# Reading a nanobody's interface with a DUF1508 protein

The target is a DUF1508 domain-containing protein from Lactobacillaceae: MKNAYVVKLGNLYVFEVINPYYRMTSIAREACYLDYNKAKETAESIGGKVYKVVLEEVKNEGKICLR

The starting binder is a nanobody: QVQLQESGGGLVQAGGSLRLSCAVSGSNFNLYIMGWYRQAPGKQREFVASILSDGSTNYRDSVKGRFTISRDNAKNTVYLQMNSLKPEDTAVYYCNALHEDYEVYGPEGWYWGQGTQVTVSS

Modelled complex:
Amino acid sequence: MKNAYVVKLGNLYVFEVINPYYRMTSIAREACYLDYNKAKETAESIGGKVYKVVLEEVKNEGKICLR
Amino acid sequence: QVQLQESGGGLVQAGGSLRLSCAVSGSNFNLYIMGWYRQAPGKQREFVASILSDGSTNYRDSVKGRFTISRDNAKNTVYLQMNSLKPEDTAVYYCNALHEDYEVYGPEGWYWGQGTQVTVSS
Repeated sequence: MKNAYVVKLGNLYVFEVINPYYRMTSIAREACYLDYNKAKETAESIGGKVYKVVLEEVKNEGKICLR
Repeated sequence: QVQLQESGGGLVQAGGSLRLSCAVSGSNFNLYIMGWYRQAPGKQREFVASILSDGSTNYRDSVKGRFTISRDNAKNTVYLQMNSLKPEDTAVYYCNALHEDYEVYGPEGWYWGQGTQVTVSS
């Protein structure tokens, strides 16, 4: 995926990039997805770190006790 | 609700050292991500160093090994020790705070000091 990266600073995610300012959120689903080069630039600008977003298939079909 | 005051700037010859301090008013200093940024005339503000609430640090590549950020939660103060200074380090240095557990929207969520001038002569 071209835009499969997010930038974190501590527990915060970048959700909007407005150079030289960045909007941050503690809510992961609000994070903006960037391509790697843009994510790297963004992380360098604030001392953050780049994380790759991957999809994992949910395969658990265990029994559920219903009441 | 958070105020930042930098100090320790000045004029120094290349190869010299300075220690910047940033006093932070307000509660919950231990929950802030603290940082130092700098801005030279005609350039955009750039990241220099950060220290997270857990004490982990990050640095701009050009200052690694020369600059050290630290924090003293008892004194609500963050420091930037700058060694082996180069003329390229000349800038206004700004202290910055970002509350790690607070929802932040837009530039107003970043608290900034007024800045302290660092001038490195060749």

On the target's strands, L9, L12, F15 and M24 offer nonpolar side chains, which meet the binder's I33, L98, Y105 and V104 respectively. Nearby, the binder's framework residue F47 rests against the target's helical I46 and the following G47. Target backbone at N11, Y22 and G47 supplies hydrogen-bond partners.

All structures and binding outcomes here are computed predictions, not measurements. Numbering runs sequentially along each chain, without an antibody scheme. Every substitution is in the binder, and each candidate is compared with its parent, the best design so far.

## CDR3 and its neighbours on the target's strands

What happens if we combine I33T in CDR1 with W110G in CDR3? We get a poorer predicted binder. In the parent, I33 leans on target L9, while W110 covers target M24 and I46 and hydrogen-bonds to the backbone of Y22. The candidate has no reliable pose, perhaps because both substitutions remove nonpolar surface.

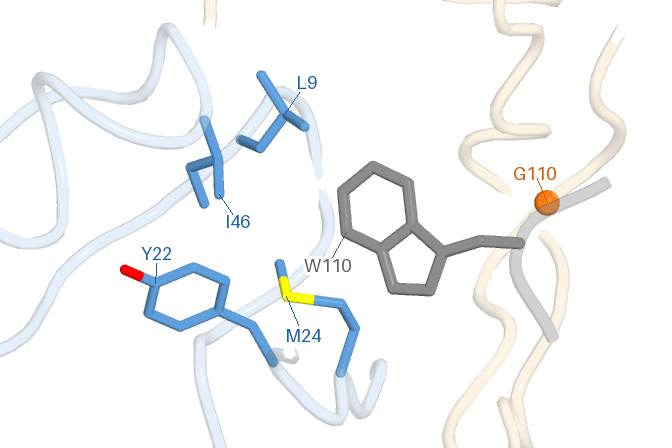
W110G beside target L9, Y22, M24 and I46, with the old side chain gray, the new residue orange and the target's residues blue. These views use one predicted model apiece and draw its polar contacts as dashes; the text counts only contacts that most of the models share.

How about L52S in CDR2 with L98Y in CDR3? This is also a poorer predicted binder. The leucines lie against target G10 and L12 respectively. Serine may cover too little and tyrosine may crowd its neighbours, but the candidate cannot be placed confidently enough to tell.

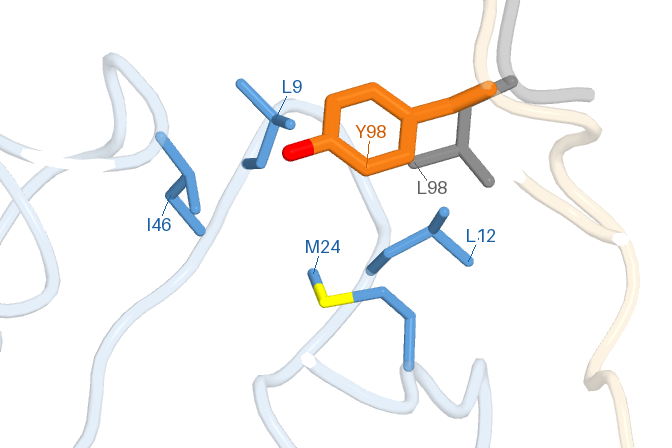
L98Y among target L9, L12, M24 and I46.

What do I33T, L52Q, Y105T and G106S do together? They make a poorer predicted binder, with an uncertain pose. The first three replace side chains that meet target L9, G10 and F15, whereas G106 only grazes R23. Smaller or more polar residues plausibly suit this greasy surface less well.

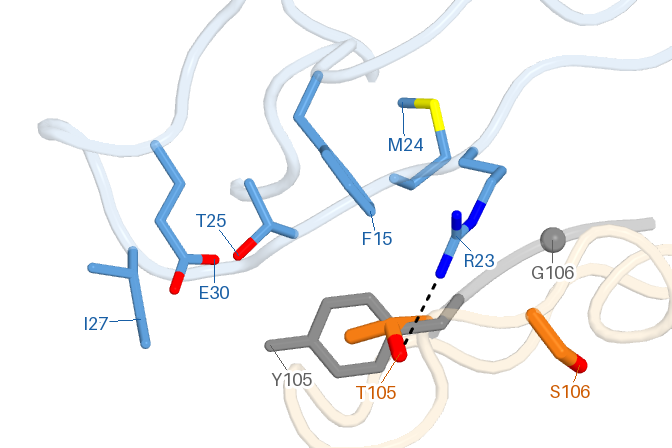
Y105T and G106S near target F15, R23, M24 and T25.

And if we stay within CDR3, with L98P, Y102K, E103D and Y105F? The result is a poorer predicted binder. The parent's L98 and Y105 rest on target L12 and F15, while Y102 and E103 hardly reach the target. Proline might distort the base of the loop, though no dependable pose emerges to support that idea.

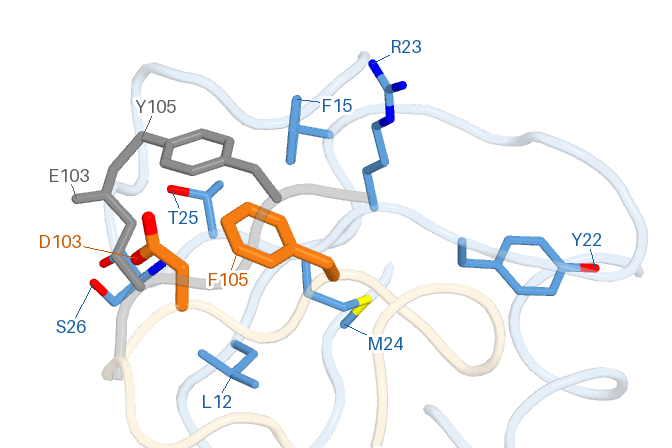
Y105F and E103D, laid onto the parent's pose, near target L12, F15, T25 and S26.

Where do N58Y, E100S, Y105H and W110F take us? To a poorer predicted binder whose placement is unclear. In the parent, N58, E100 and W110 hydrogen-bond to target backbone at G47, N11 and Y22, and Y105 meets F15. All three bonds may be at risk: tyrosine is bulkier, serine is shorter, and phenylalanine lacks tryptophan's ring NH.

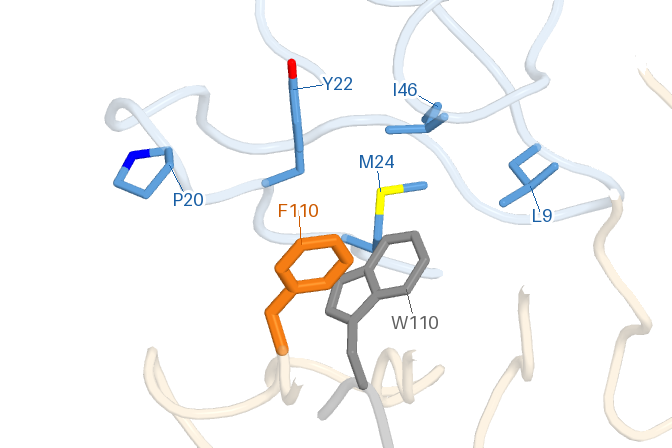
W110F beside target L9, Y22, M24 and I46.

## CDR2 beside the target's glycines

What would you expect from L52T with G106M? The pair gives a poorer predicted binder, without a settled pose. Threonine may fall short of target G10, which L52 covers. G106 merely brushes target R23, but replacing a glycine can restrict how a loop bends, so either substitution could be responsible.

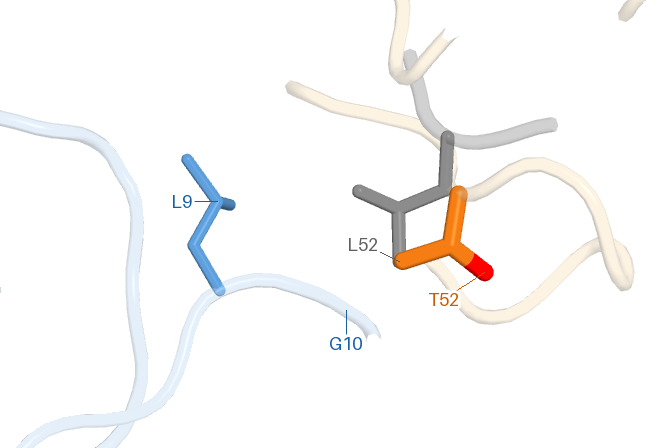
L52T next to target L9 and G10.

How does the trio L52I, N58R and W110Y fare? It yields a poorer predicted binder. The original residues engage target G10, G47 and the patch around M24 respectively, and the new contacts are unresolved. Since isoleucine stays nonpolar and tyrosine stays aromatic, either exact shape matters or the long arginine may be the problem.

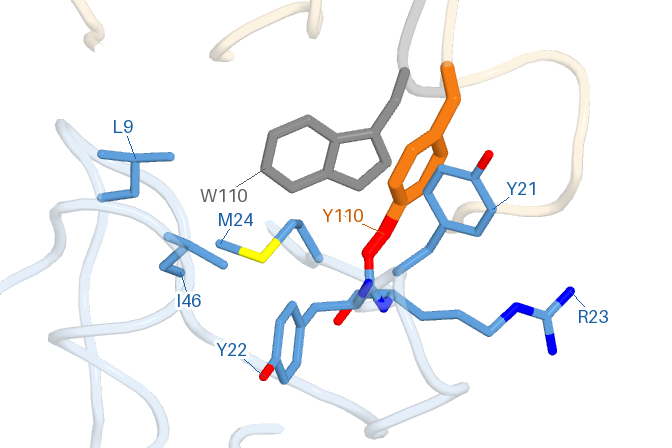
W110Y near target L9, Y22, M24 and I46.

What if tryptophan changes places, through L52W and W110I? Again we have a poorer predicted binder, with no trustworthy pose. A large ring may fit badly against target G10, while isoleucine probably cannot span target Y22, M24 and I46 as W110 does.

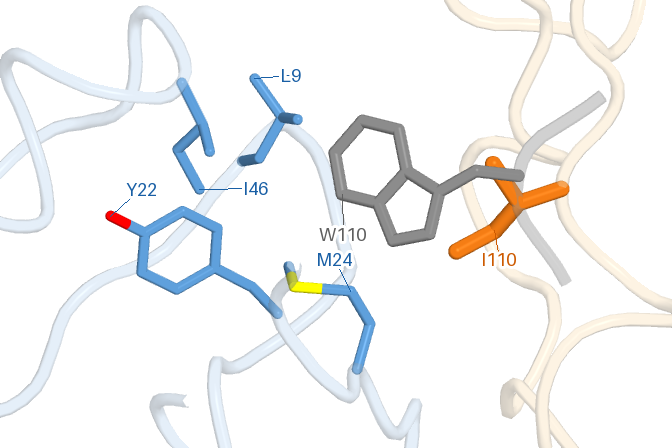
W110I, laid onto the parent's pose, with target L9, Y22, M24 and I46.

## CDR3 along target M24 to S26

What follows from L31S, L98I and V104Y? The candidate is a poorer predicted binder, so the starting design remains the parent. L31 in CDR1 has no steady partner, while L98 and V104 touch target L12 and M24. With the new pose uncertain, the contacts do not explain the loss.

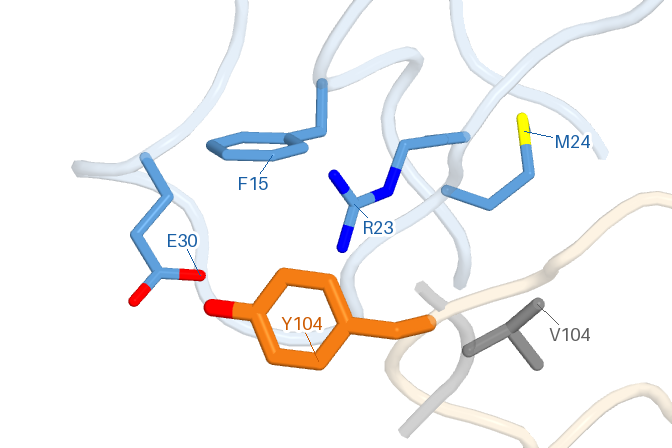
V104Y near target F15, R23, M24 and E30.

And L98I and V104Y alongside D101G and E108M? This is a far better predicted binder, and it becomes the parent. Where E108 had no steady contact, M108 lies against target L12 and forms a backbone-to-backbone hydrogen bond with M24. I98 reaches both of those target residues. Y104 leaves M24 and only skims target S26, and G101 gives up a faint touch on N11.

The pose also shifts: the binder's L52 gains target L9, E100 gains G10, P107 moves from Y21 to F15, and W110 loses I46. Replacing a charge with flexible, nonpolar methionine beside L12 is an attractive explanation, but it is not tested alone. Notice that L98I and V104Y were also in the previous candidate, so their company matters.

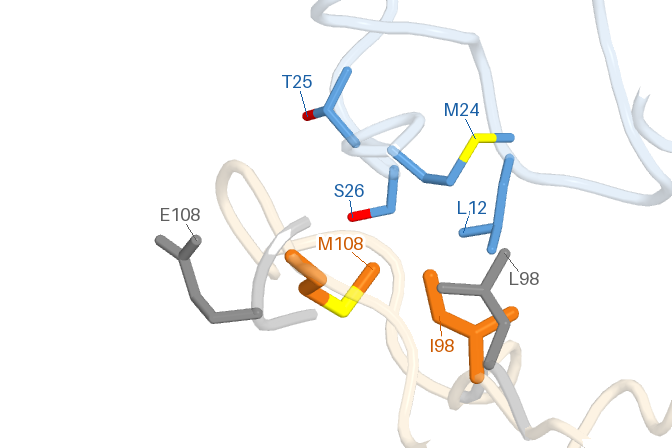
E108M and L98I, with the old binder laid onto the new pose, beside target L12, M24, T25 and S26.

What do I33L, Y102E and E103Y make of this parent? A far poorer predicted binder, which cannot be placed reliably. I33 sits on target L9, and Y102 and E103 now make backbone hydrogen bonds to target S26. Leucine's different branching could spoil the first contact, or the two CDR3 substitutions could reshape the loop.

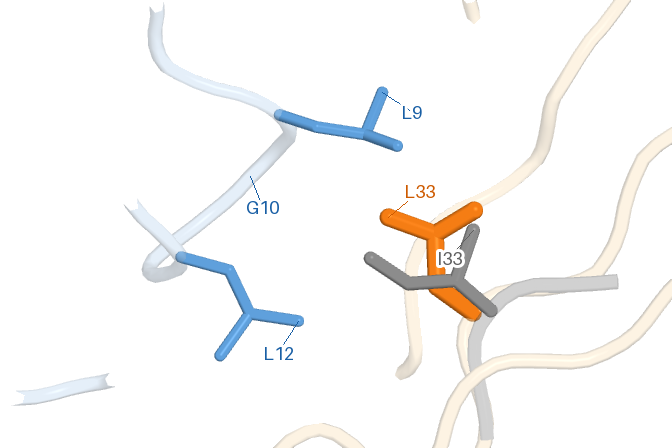
I33L beside target L9, G10 and L12.

## The contacts at target G47 and S26

What if N58Y accompanies Y104V, which restores the original valine? That is a far poorer predicted binder, with no convincing pose. N58 nestles against target G47 and hydrogen-bonds to its backbone, whereas Y104 makes only glancing contact with S26. Crowding at G47 is plausible, though Y104 may also support the loop's shape.

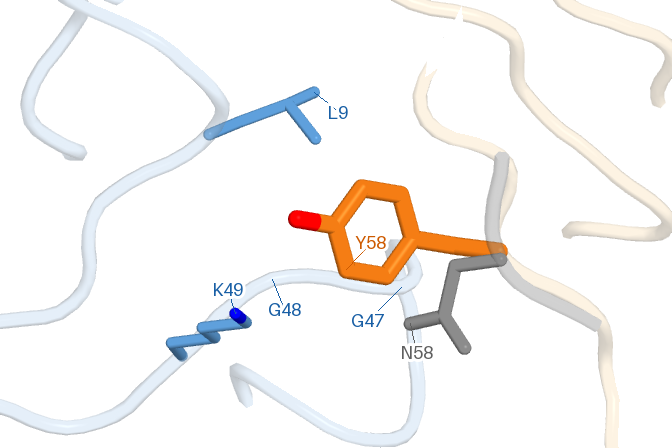
N58Y near target L9, G47, G48 and K49.

How do Y102P and E103D compare with the parent? The candidate is about as good a predicted binder, and the parent stays. Both positions lose their backbone hydrogen bonds to target S26 and find no steady replacement, which suggests that those bonds contribute little.

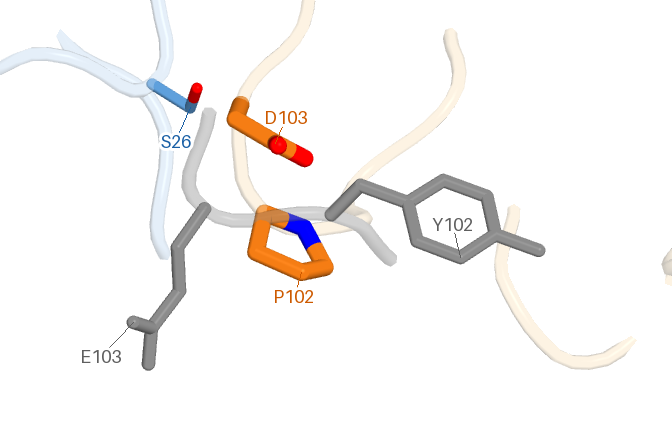
E103D and Y102P beside target S26.

What comes of S50N in CDR2 with W110M? A poorer predicted binder. N50 hydrogen-bonds to the backbone of target I46 and G47, which serine scarcely reached. M110, however, keeps none of tryptophan's contacts with target L9, M24 and Y22. The pose shifts, separating the binder's L52 from L9 and I98 from L12, and undoing N58's packing against G47. The new bonds apparently cannot repay these losses.

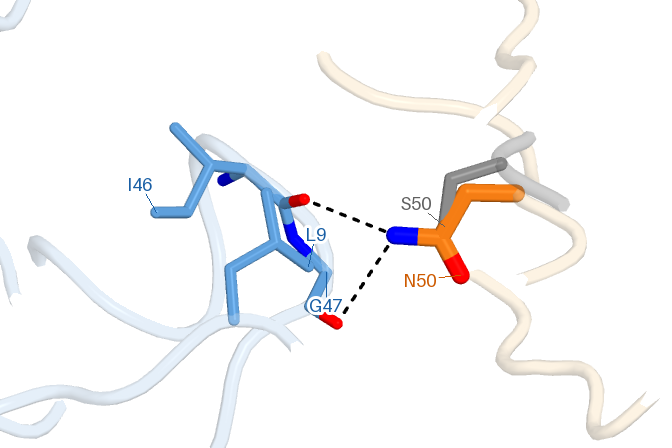
S50N beside target L9, I46 and G47.

What about N58T, E103D and G109Y? They give a better predicted binder, and all three carry forward. T58 stays against target G47 without the hydrogen bond, D103 loses its bond to S26, and position 109 has no steady contact before or after. Elsewhere, the binder's G106 gains a backbone hydrogen bond to T25, while L52 and E100 lose L9 and G10 respectively. These contacts do not readily explain the gain.

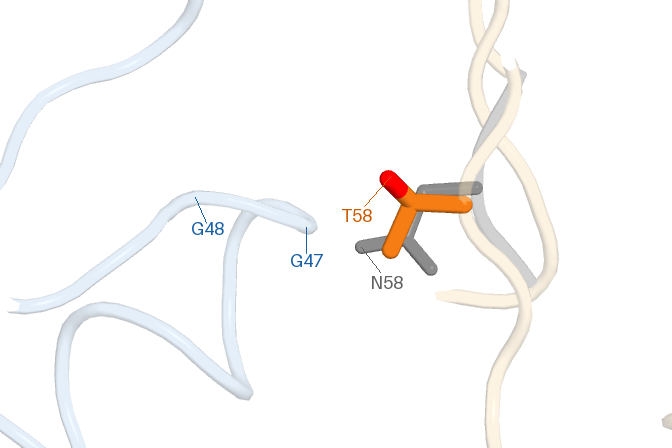
N58T next to target G47 and G48.

## CDR3 facing target F15

What is the effect of Y102P with P107K? The candidate is a better predicted binder and replaces the parent. P102 gives up the contact that Y102 has with target N11 in the parent. K107 keeps proline's contact with target F15 and adds a salt bridge to the helical E30. Lysine suits such a spot, with a nonpolar stem and a positive tip. It is the likelier contributor, since Y102P belonged to a neutral pair earlier, although on a different parent.

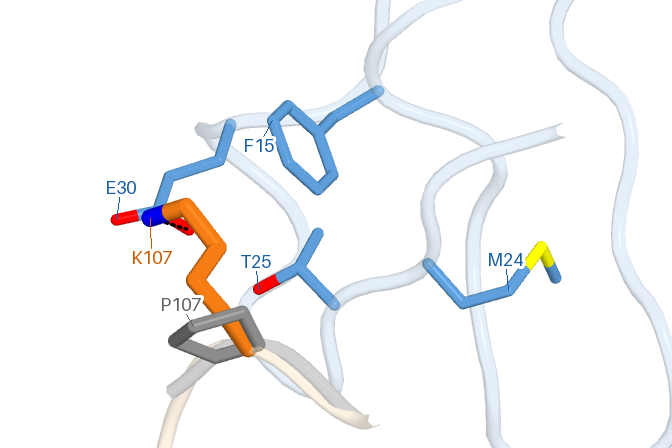
P107K among target F15, M24, T25 and E30.

## The whole interface

The best design carries N58T, L98I, D101G, Y102P, E103D, V104Y, P107K, E108M and G109Y. It is a far better predicted binder than the start, although its modelled interface is only moderately confident.

Its sequence is: QVQLQESGGGLVQAGGSLRLSCAVSGSNFNLYIMGWYRQAPGKQREFVASILSDGSTTYRDSVKGRFTISRDNAKNTVYLQMNSLKPEDTAVYYCNAIHEGPDYYGKMYWYWGQGTQVTVSS

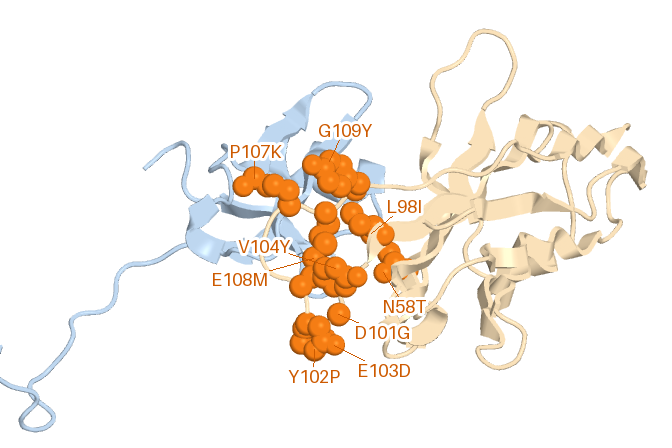
The final complex, with the target pale blue, the binder pale orange and the side chains that differ from the start as orange spheres.

So what does this target want? The predictions favor nonpolar cover for its L9, L12 and M24, supplied by the binder's I33, I98, M108 and W110. Around that core, they favor L52 against target G10, F47 across S45 to G47, a compact threonine at 58, and a lysine at 107 that reaches both F15 and E30. Hydrogen bonds tie the binder's E100 to target N11, W110 to Y22, M108 to M24, and Y104 and G106 to S26. Positions 102 and 103 seem to need no contact of their own.

The predictions disfavor candidates that replace W110, I33, L52 or Y105, put tyrosine or arginine at 58, or put tyrosine or proline at 98. Each of those substitutions came with others, so treat them as patterns to avoid whose individual costs remain unknown.